A surface rich in alanine and glycine offers a binder few side chains to grip. This site on a DUF3253 domain-containing protein from Alphaproteobacteria posed that problem: it consisted mainly of small residues along a helix and the following loop, together with two leucines, an aspartate and an arginine. All structures and outcomes described here were computed, and none was measured at the bench.

Target sequence: MADGSKTECRTPTPGRDGATRIPTWKFDALRAAILDAVGAAGGTGLPFADLPAEVATRLDDTLRAKLGSVSWHTTTVKLELEVRGELARLPGSGPQRLVLA

Starting nanobody (VHH): EVQLVESGGGLVQPGGSLRLSCAASGRTDSIFYMAWYRQAPGKGRELVAGISRYGRAKYADSVKGRFTISRDNAKNTLYLQMNSLRPEDTAVYYCAASDRALATDRAYSPEEYDYWGQGTLVTVSS

Here is the predicted structure of the unmutated complex.
């Protein structure tokens, strides 16, 4: 089945500006890869800087060819997952680290 | 709903090998994380090994180097290859699955798993 549906990707910042829509198949693939990558780091957390590379290792070649920018889509979906409460940032003033919520 | 059915248990001598299988059926495309647990008589259930849909595996220290977990997503089947078996490996082995991604440190918690099989007995004895 061709998947023509789109998924809204919000940001944690208050307000409605900055919403982005991507094809749902991209969202679903990135969500699964992000959650697995962050889960692997456990309670210590995955540095956000490492997330795009970890996501890339989880995408098959067909998906990578169709996706476009891995970094852009990873950031876009990660922000929506924070809004949904599926990801959380560890507290602290240093570089951002992610855990499963 | 997901159903899990284990097979491959039996009686084996110390130092021997067994391969356990767990066939998943039903809404299997929702399964994110799968695991093998075991329960010896008079003891609680303990994690043996777990694996994500991407092949990220975790092992209990007591089996590391001897057991290998794998899954075939196309066949919806989870495997446990058990080598160099010891009498202390004697237990009922259970297949378990979760619809959620599980953090490595939470894979030890049986309450994180939504589906369980009936178990298959492994006896390691002379």
């Amino acid at each position: 089945m061709a998947d023509g549906s789109k998924t809204e990707c919000r940001t944690p910042t208050p307000g409605r500006d900055g919403a982005t829509r991507i094809p749902t198949w991209k969202f679903d693939a990135l969500r699964a890869a992000i959650l697995d990558a962050v889960g692997a780091a456990g309670g210590t957390g995955l540095p956000f800087a490492d997330l795009p590379a970890e996501v890339a290792t989880r995408l098959d070649d067909t998906l990578r060819a169709k996706l476009g920018s891995v970094s852009w889509h990873t950031t876009t979906v990660k922000l929506e997952l924070e809004v949904r409460g599926e990801l959380a940032r560890l507290p602290g003033s240093g570089p951002q680290r992610l855990v499963l919520a | 709903e997901v159903q899990l059915v284990e097979s491959g248990g039996g009686l084996v001598q110390p130092g021997g090998s067994l391969r356990l299988s767990c066939a998943a059926s039903g809404r299997t495309d929702s399964i994110f994380y799968m695991a093998w647990y075991r329960q010896a008589p008079g003891k609680g259930r303990e994690l043996v090994a777990g694996i994500s849909r991407y092949g990220r595996a975790k092992y209990a220290d007591s089996v590391k180097g001897r057991f290998t977990i794998s899954r075939d997503n196309a066949k919806n089947t989870l495997y446990l290859q058990m080598n160099s078996l010891r009498p202390e490996d004697t237990a009922v082995y259970y297949c378990a699955a979760s619809d959620r991604a599980l953090a490595t440190d939470r894979a030890y918690s049986p309450e994180e798993y939504d589906y369980w099989g009936q178990g298959t007995l492994v006896t390691v004895s002379s």

Numbering is sequential along each chain, not by an antibody scheme. In the starting model, binder Phe32 in CDR1 lay against target Ala32 and Leu35. From CDR2, Ser52, Tyr54 and Arg56 gathered around target Asp36, while Ala101 and Thr104 in CDR3 met target Leu35 and Gly39, respectively. Each variant was made from and compared with the best design so far, called the parent.

## Variant 1: Leu102

Binder Leu102, which grazed target Gly39 and Leu100 from CDR3, was changed to His. The result was a large predicted loss. No reliable complex emerged, so contacts could not explain it, although a polar imidazole may be a poor neighbour for the target's leucine.

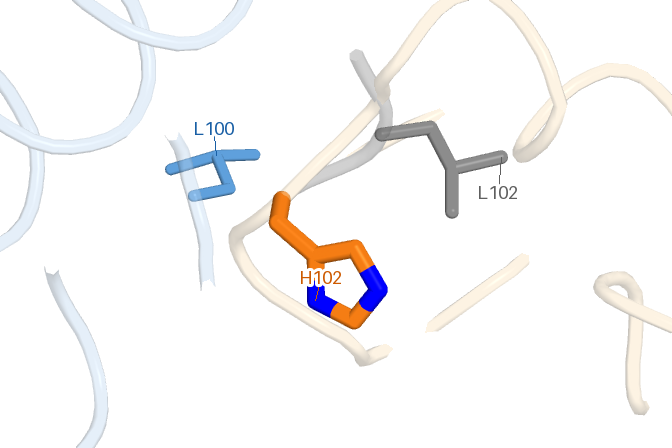
Leu102 to His overlaid on the parent's pose near target Leu100, with the old side chain gray, the new one orange and the target blue. These views use one predicted model apiece and draw its polar contacts as dashes; the text counts only contacts that most of the models share.

## Variant 2: Tyr54 and Asp105

Tyr54 to Trp was combined with Asp105 to Gln in CDR3. The tyrosine had rested against target Ala32, Ala33, Asp36 and Arg58 and hydrogen-bonded to the Ala33 backbone; the aspartate had brushed target Gly42 and Gly43. Predicted binding fell steeply, and the nanobody's placement became uncertain. Either the larger ring or the missing charge could have been responsible.

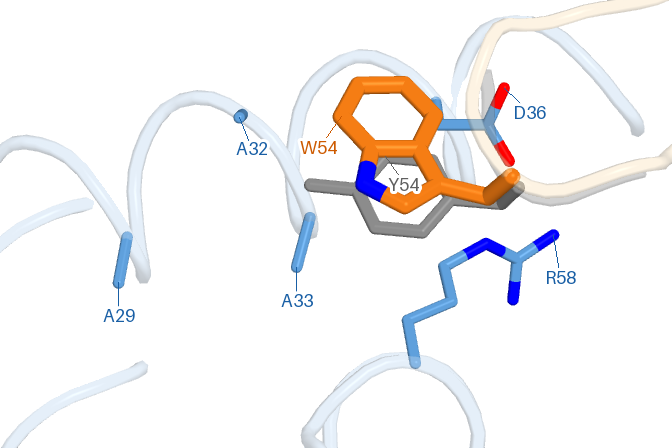
Tyr54 to Trp overlaid on the parent's pose near target Ala32, Ala33, Asp36 and Arg58.

## Variant 3: Phe32

Binder Phe32 to Trp enlarged the ring that covered target Ala32 and Leu35. This brought a large predicted loss, with no dependable model of the complex. An indole may have been too bulky to lie against the helix.

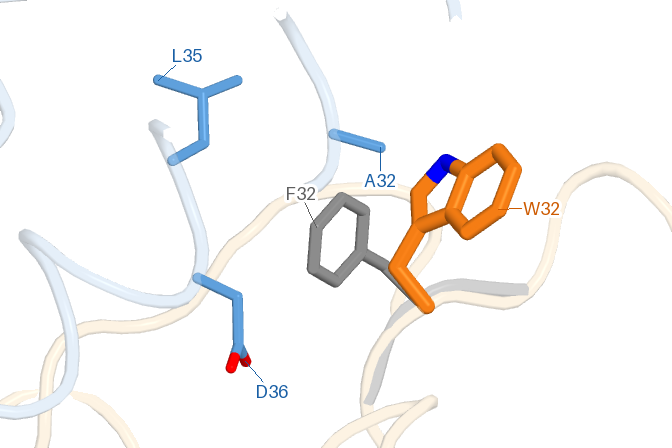
Phe32 to Trp overlaid on the parent's pose near target Ala32, Leu35 and Asp36.

## Variant 4: Tyr54 and Asp105

Tyr54 to Phe removed the hydroxyl from the residue hydrogen-bonded to target Ala33, and Asp105 to Arg reversed the charge beside target Gly42 and Gly43. Together they produced a large predicted loss. The contacts could no longer be assigned, and neither substitution could be blamed individually.

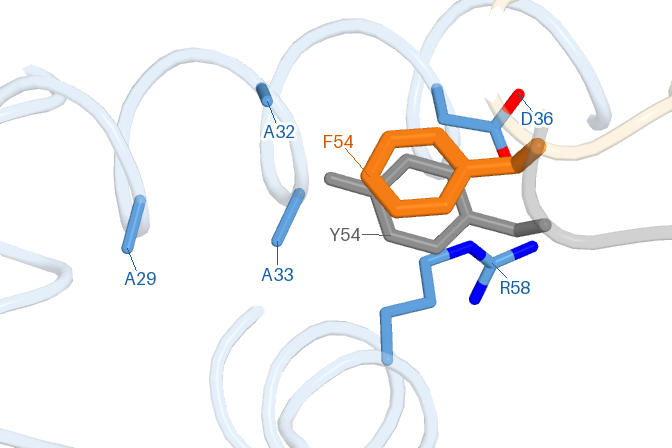
Tyr54 to Phe near target Ala32, Ala33, Asp36 and Arg58.

## Variant 5: Ser109

Ser109 to Leu altered a CDR3 residue that had no persistent contact with the target. A predicted gain followed, and this variant became the parent. The leucine made no lasting contact either, but binder Ala103 now settled against target Gly39. The benefit was probably indirect, through the conformation of the loop.

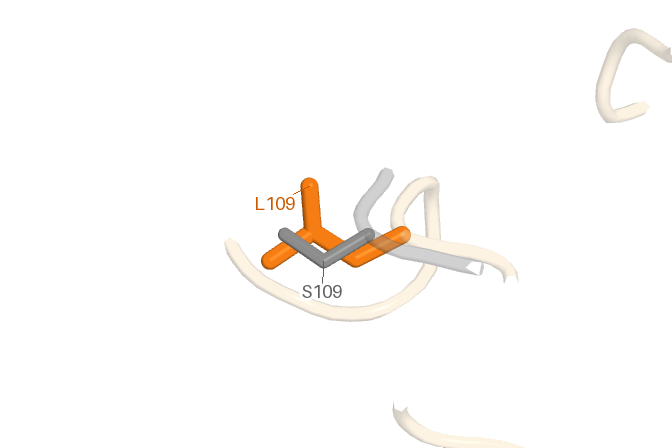
Ser109 to Leu, with no target residue close enough to draw.

## Variant 6: Ser52 and Asp105

Binder Ser52, hydrogen-bonded to target Asp36, became Thr, while Asp105, at the edge of target Gly42 and Gly43, became Leu. The predicted loss was large and left no credible binding geometry. Threonine's methyl might have crowded the hydrogen bond, or leucine might have suited the loop's polar backbone poorly.

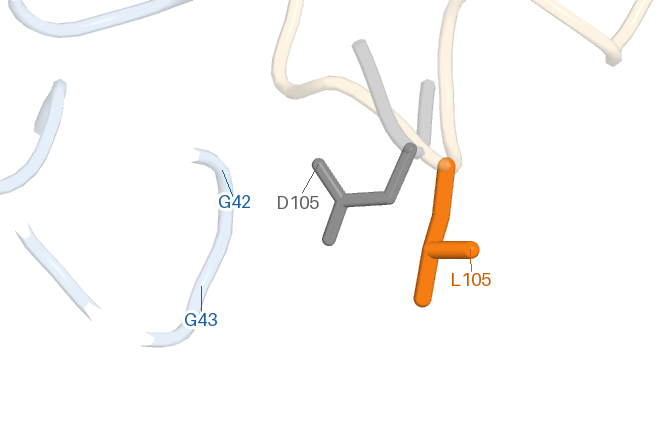
Asp105 to Leu overlaid on the parent's pose near target Gly42 and Gly43.

## Variant 7: Phe32 and Thr104

Phe32 to Leu was paired with Thr104 to Leu. In this parent the ring touched target Ala32 and Asp36, and the threonine shared a backbone hydrogen bond with target Gly39. The pair suffered a large predicted loss and could not be placed reliably. A backbone bond needs no particular side chain, but a reshaped loop or the missing ring could have disturbed the fit.

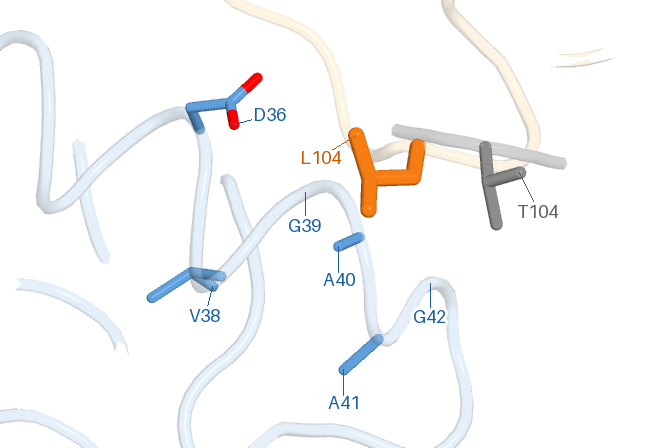
Thr104 to Leu overlaid on the parent's pose near target Gly39, Ala40 and their neighbours.

## Variant 8: Tyr54

Tyr54 to Ala removed the ring that spanned target Ala32, Ala33, Asp36 and Arg58. Modelled binding dropped sharply, with no convincing complex. A methyl group presumably could not cover the same stretch of helix.

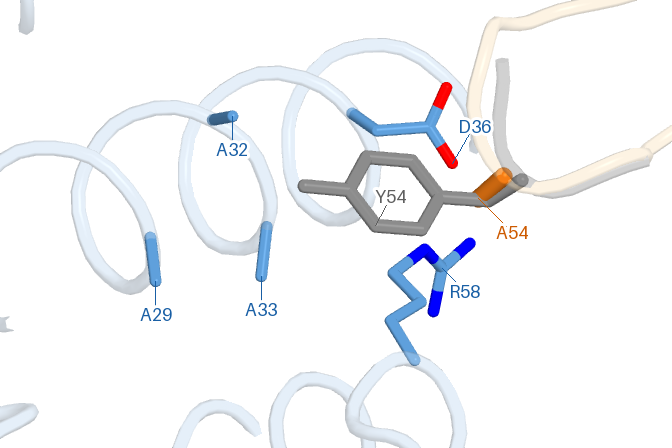
Tyr54 to Ala overlaid on the parent's pose near target Ala32, Ala33, Asp36 and Arg58.

## Variant 9: Asp105

Asp105 to Arg was made alone, at the binder's light contact with target Gly42 and Gly43. It caused a large predicted loss and left the interface unresolved. A long, positive side chain apparently did not suit this loop, which could have been enough to account for variant 4.

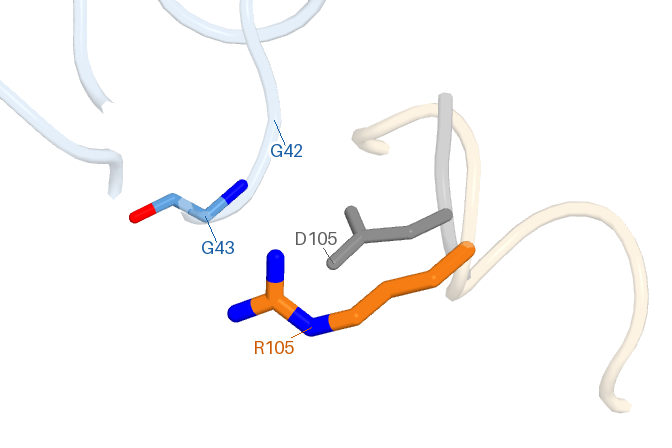
Asp105 to Arg overlaid on the parent's pose near target Gly42 and Gly43.

## Variant 10: Asp105

Asp105 to Thr put a small, neutral, polar residue beside the same target glycines. Again the predicted loss was large, and no trustworthy pose remained. Since both Arg and Thr fared badly alone, removal of the carboxylate seemed a likelier cause than excess length.

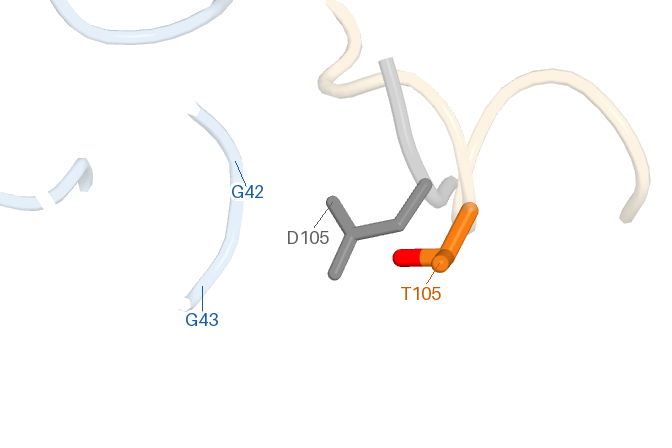
Asp105 to Thr overlaid on the parent's pose near target Gly42 and Gly43.

## Variant 11: Ala101 and Ala103

Ala101 to Leu and Ala103 to Ser replaced CDR3 residues that sat against target Leu35 and Gly39, respectively. A large predicted loss resulted, without interpretable contacts. Added bulk at the first position or added polarity at the second may have spoiled a close fit.

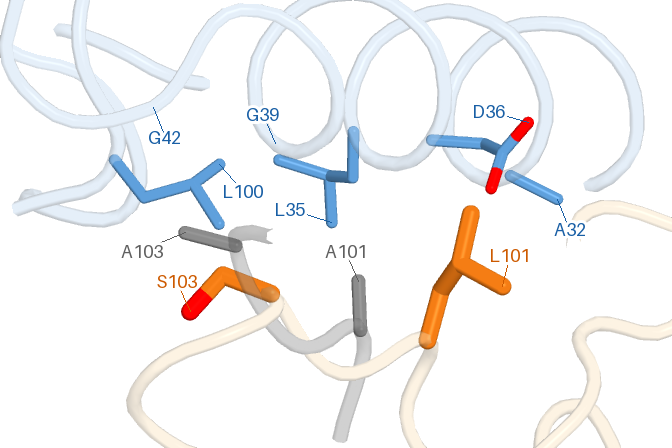
Ala101 to Leu and Ala103 to Ser near target Leu35, Asp36, Gly39 and Leu100.

## Variant 12: Tyr54

Tyr54 to Phe was made alone, at the ring that covered the target helix and hydrogen-bonded to its Ala33 backbone. It gave a large predicted gain and was carried forward. Phe54 kept the contacts with target Ala32, Ala33, Asp36 and Arg58 but lacked the hydrogen bond. The hydroxyl may have cost more to desolvate than its bond repaid, or held the ring slightly out of place. In variant 4, Arg105 had probably masked this benefit, although that variant also lacked Leu109.

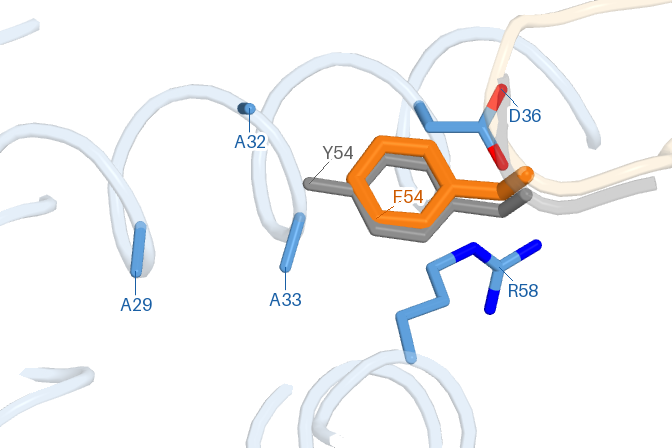
Tyr54 to Phe near target Ala32, Ala33, Asp36 and Arg58.

## Variant 13: Phe32 and Ala103

Phe32 to Met replaced the ring on target Ala32 and Asp36, and Ala103 to Val enlarged the residue on target Gly39. The outcome was a large predicted loss, with the nanobody's position in doubt. Flexible methionine may have substituted poorly for a flat ring, or branched valine may have pushed CDR3 away.

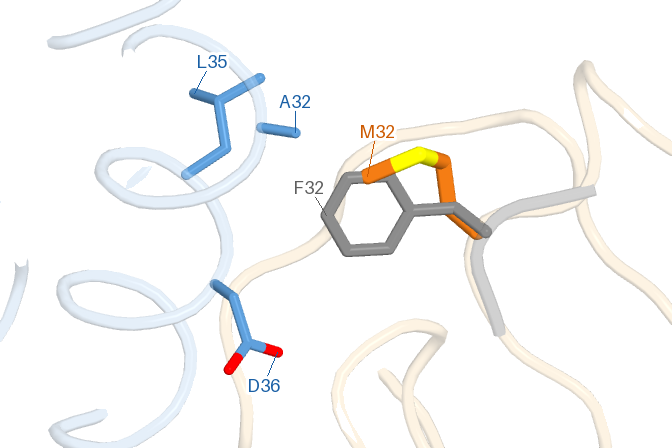
Phe32 to Met overlaid on the parent's pose near target Ala32, Leu35 and Asp36.

## Variant 14: Ala101

Ala101 to Leu, at the contact with target Leu35, was now made without a second substitution. It sufficed for a large predicted loss, and no well-defined complex formed. Although two leucines are chemically compatible, there was probably room here for little more than a methyl group.

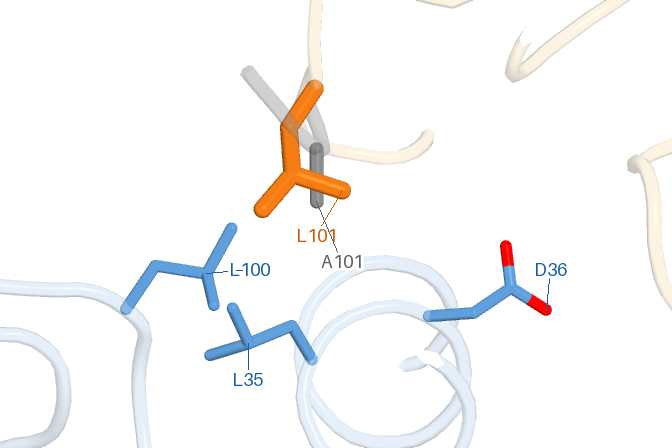
Ala101 to Leu near target Leu35, Asp36 and Leu100.

## Variant 15: Ala103

Ala103 to Gly removed the methyl from the residue lying on target Gly39. The variant showed a predicted loss, milder than the earlier ones. Gly103 only skimmed target Gly39 and Leu100. Binder Asp105, which in the parent had come to rest on target Gly42 and hydrogen-bond to the Gly43 backbone, lost both interactions. A new hydrogen bond from binder Arg106 to the backbone of target Ala101 did not compensate. Glycine's flexibility may have loosened this part of CDR3.

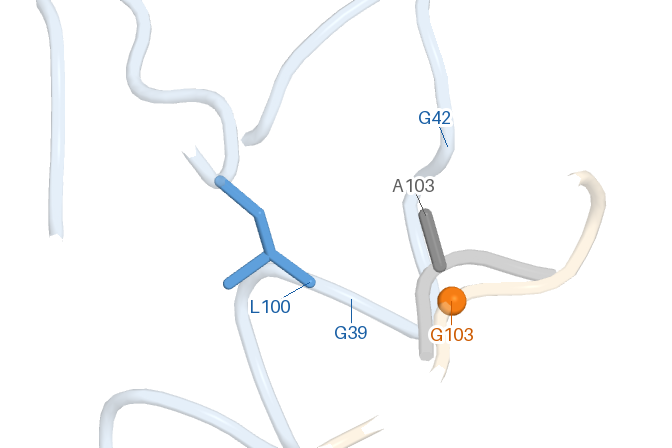
Ala103 to Gly near target Gly39, Gly42 and Leu100.

## Variant 16: Arg53 and Tyr108

Arg53 to Leu in CDR2 accompanied Tyr108 to Val in CDR3. The arginine had just reached target Ala32, and the tyrosine had no consistent target contact. The combination yielded a predicted gain and was kept. Neither new residue engaged the target steadily, so the contacts did not explain the gain, and neither could be credited alone.

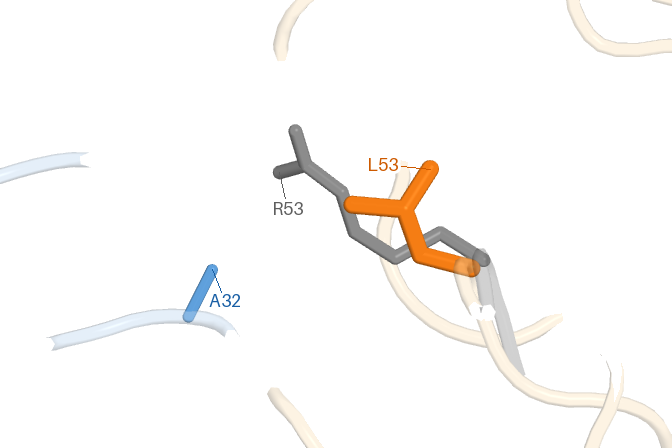
Arg53 to Leu near target Ala32.

## The resulting design

Variant 16 was the best overall, with a large predicted gain over the start and a confidently modelled interface. It carried Arg53 to Leu, Tyr54 to Phe, Tyr108 to Val and Ser109 to Leu.

Final sequence: EVQLVESGGGLVQPGGSLRLSCAASGRTDSIFYMAWYRQAPGKGRELVAGISLFGRAKYADSVKGRFTISRDNAKNTLYLQMNSLRPEDTAVYYCAASDRALATDRAVLPEEYDYWGQGTLVTVSS

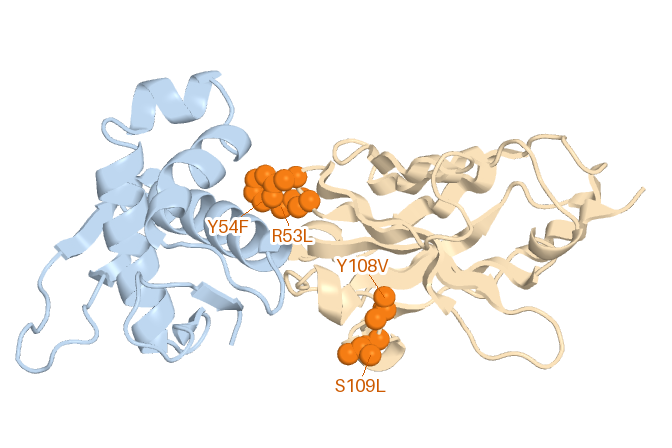
The final complex, with the target pale blue, the binder pale orange and the side chains that differ from the start as orange spheres.

Against the helix, the predictions favored phenylalanine at binder positions 32 and 54, covering the surface around target Ala32 and Asp36. That aspartate also received a hydrogen bond from binder Ser52 and a salt bridge from Arg56, which lay on target Ala40 despite the nearby positive charge of target Arg58. Both partners were retained, though neither was tested alone.

In CDR3, the predictions favored alanines at 101 and 103 against target Leu35 and Gly39, a backbone hydrogen bond from Thr104 to Gly39, and aspartate at 105 facing target Gly42 and Gly43. Outside the direct contacts, they favored Leu109 and the pairing of Leu53 with Val108. They argued against tryptophan at 32, removing the ring at 54, added bulk at 101, histidine at 102, glycine at 103 and giving up the carboxylate at 105.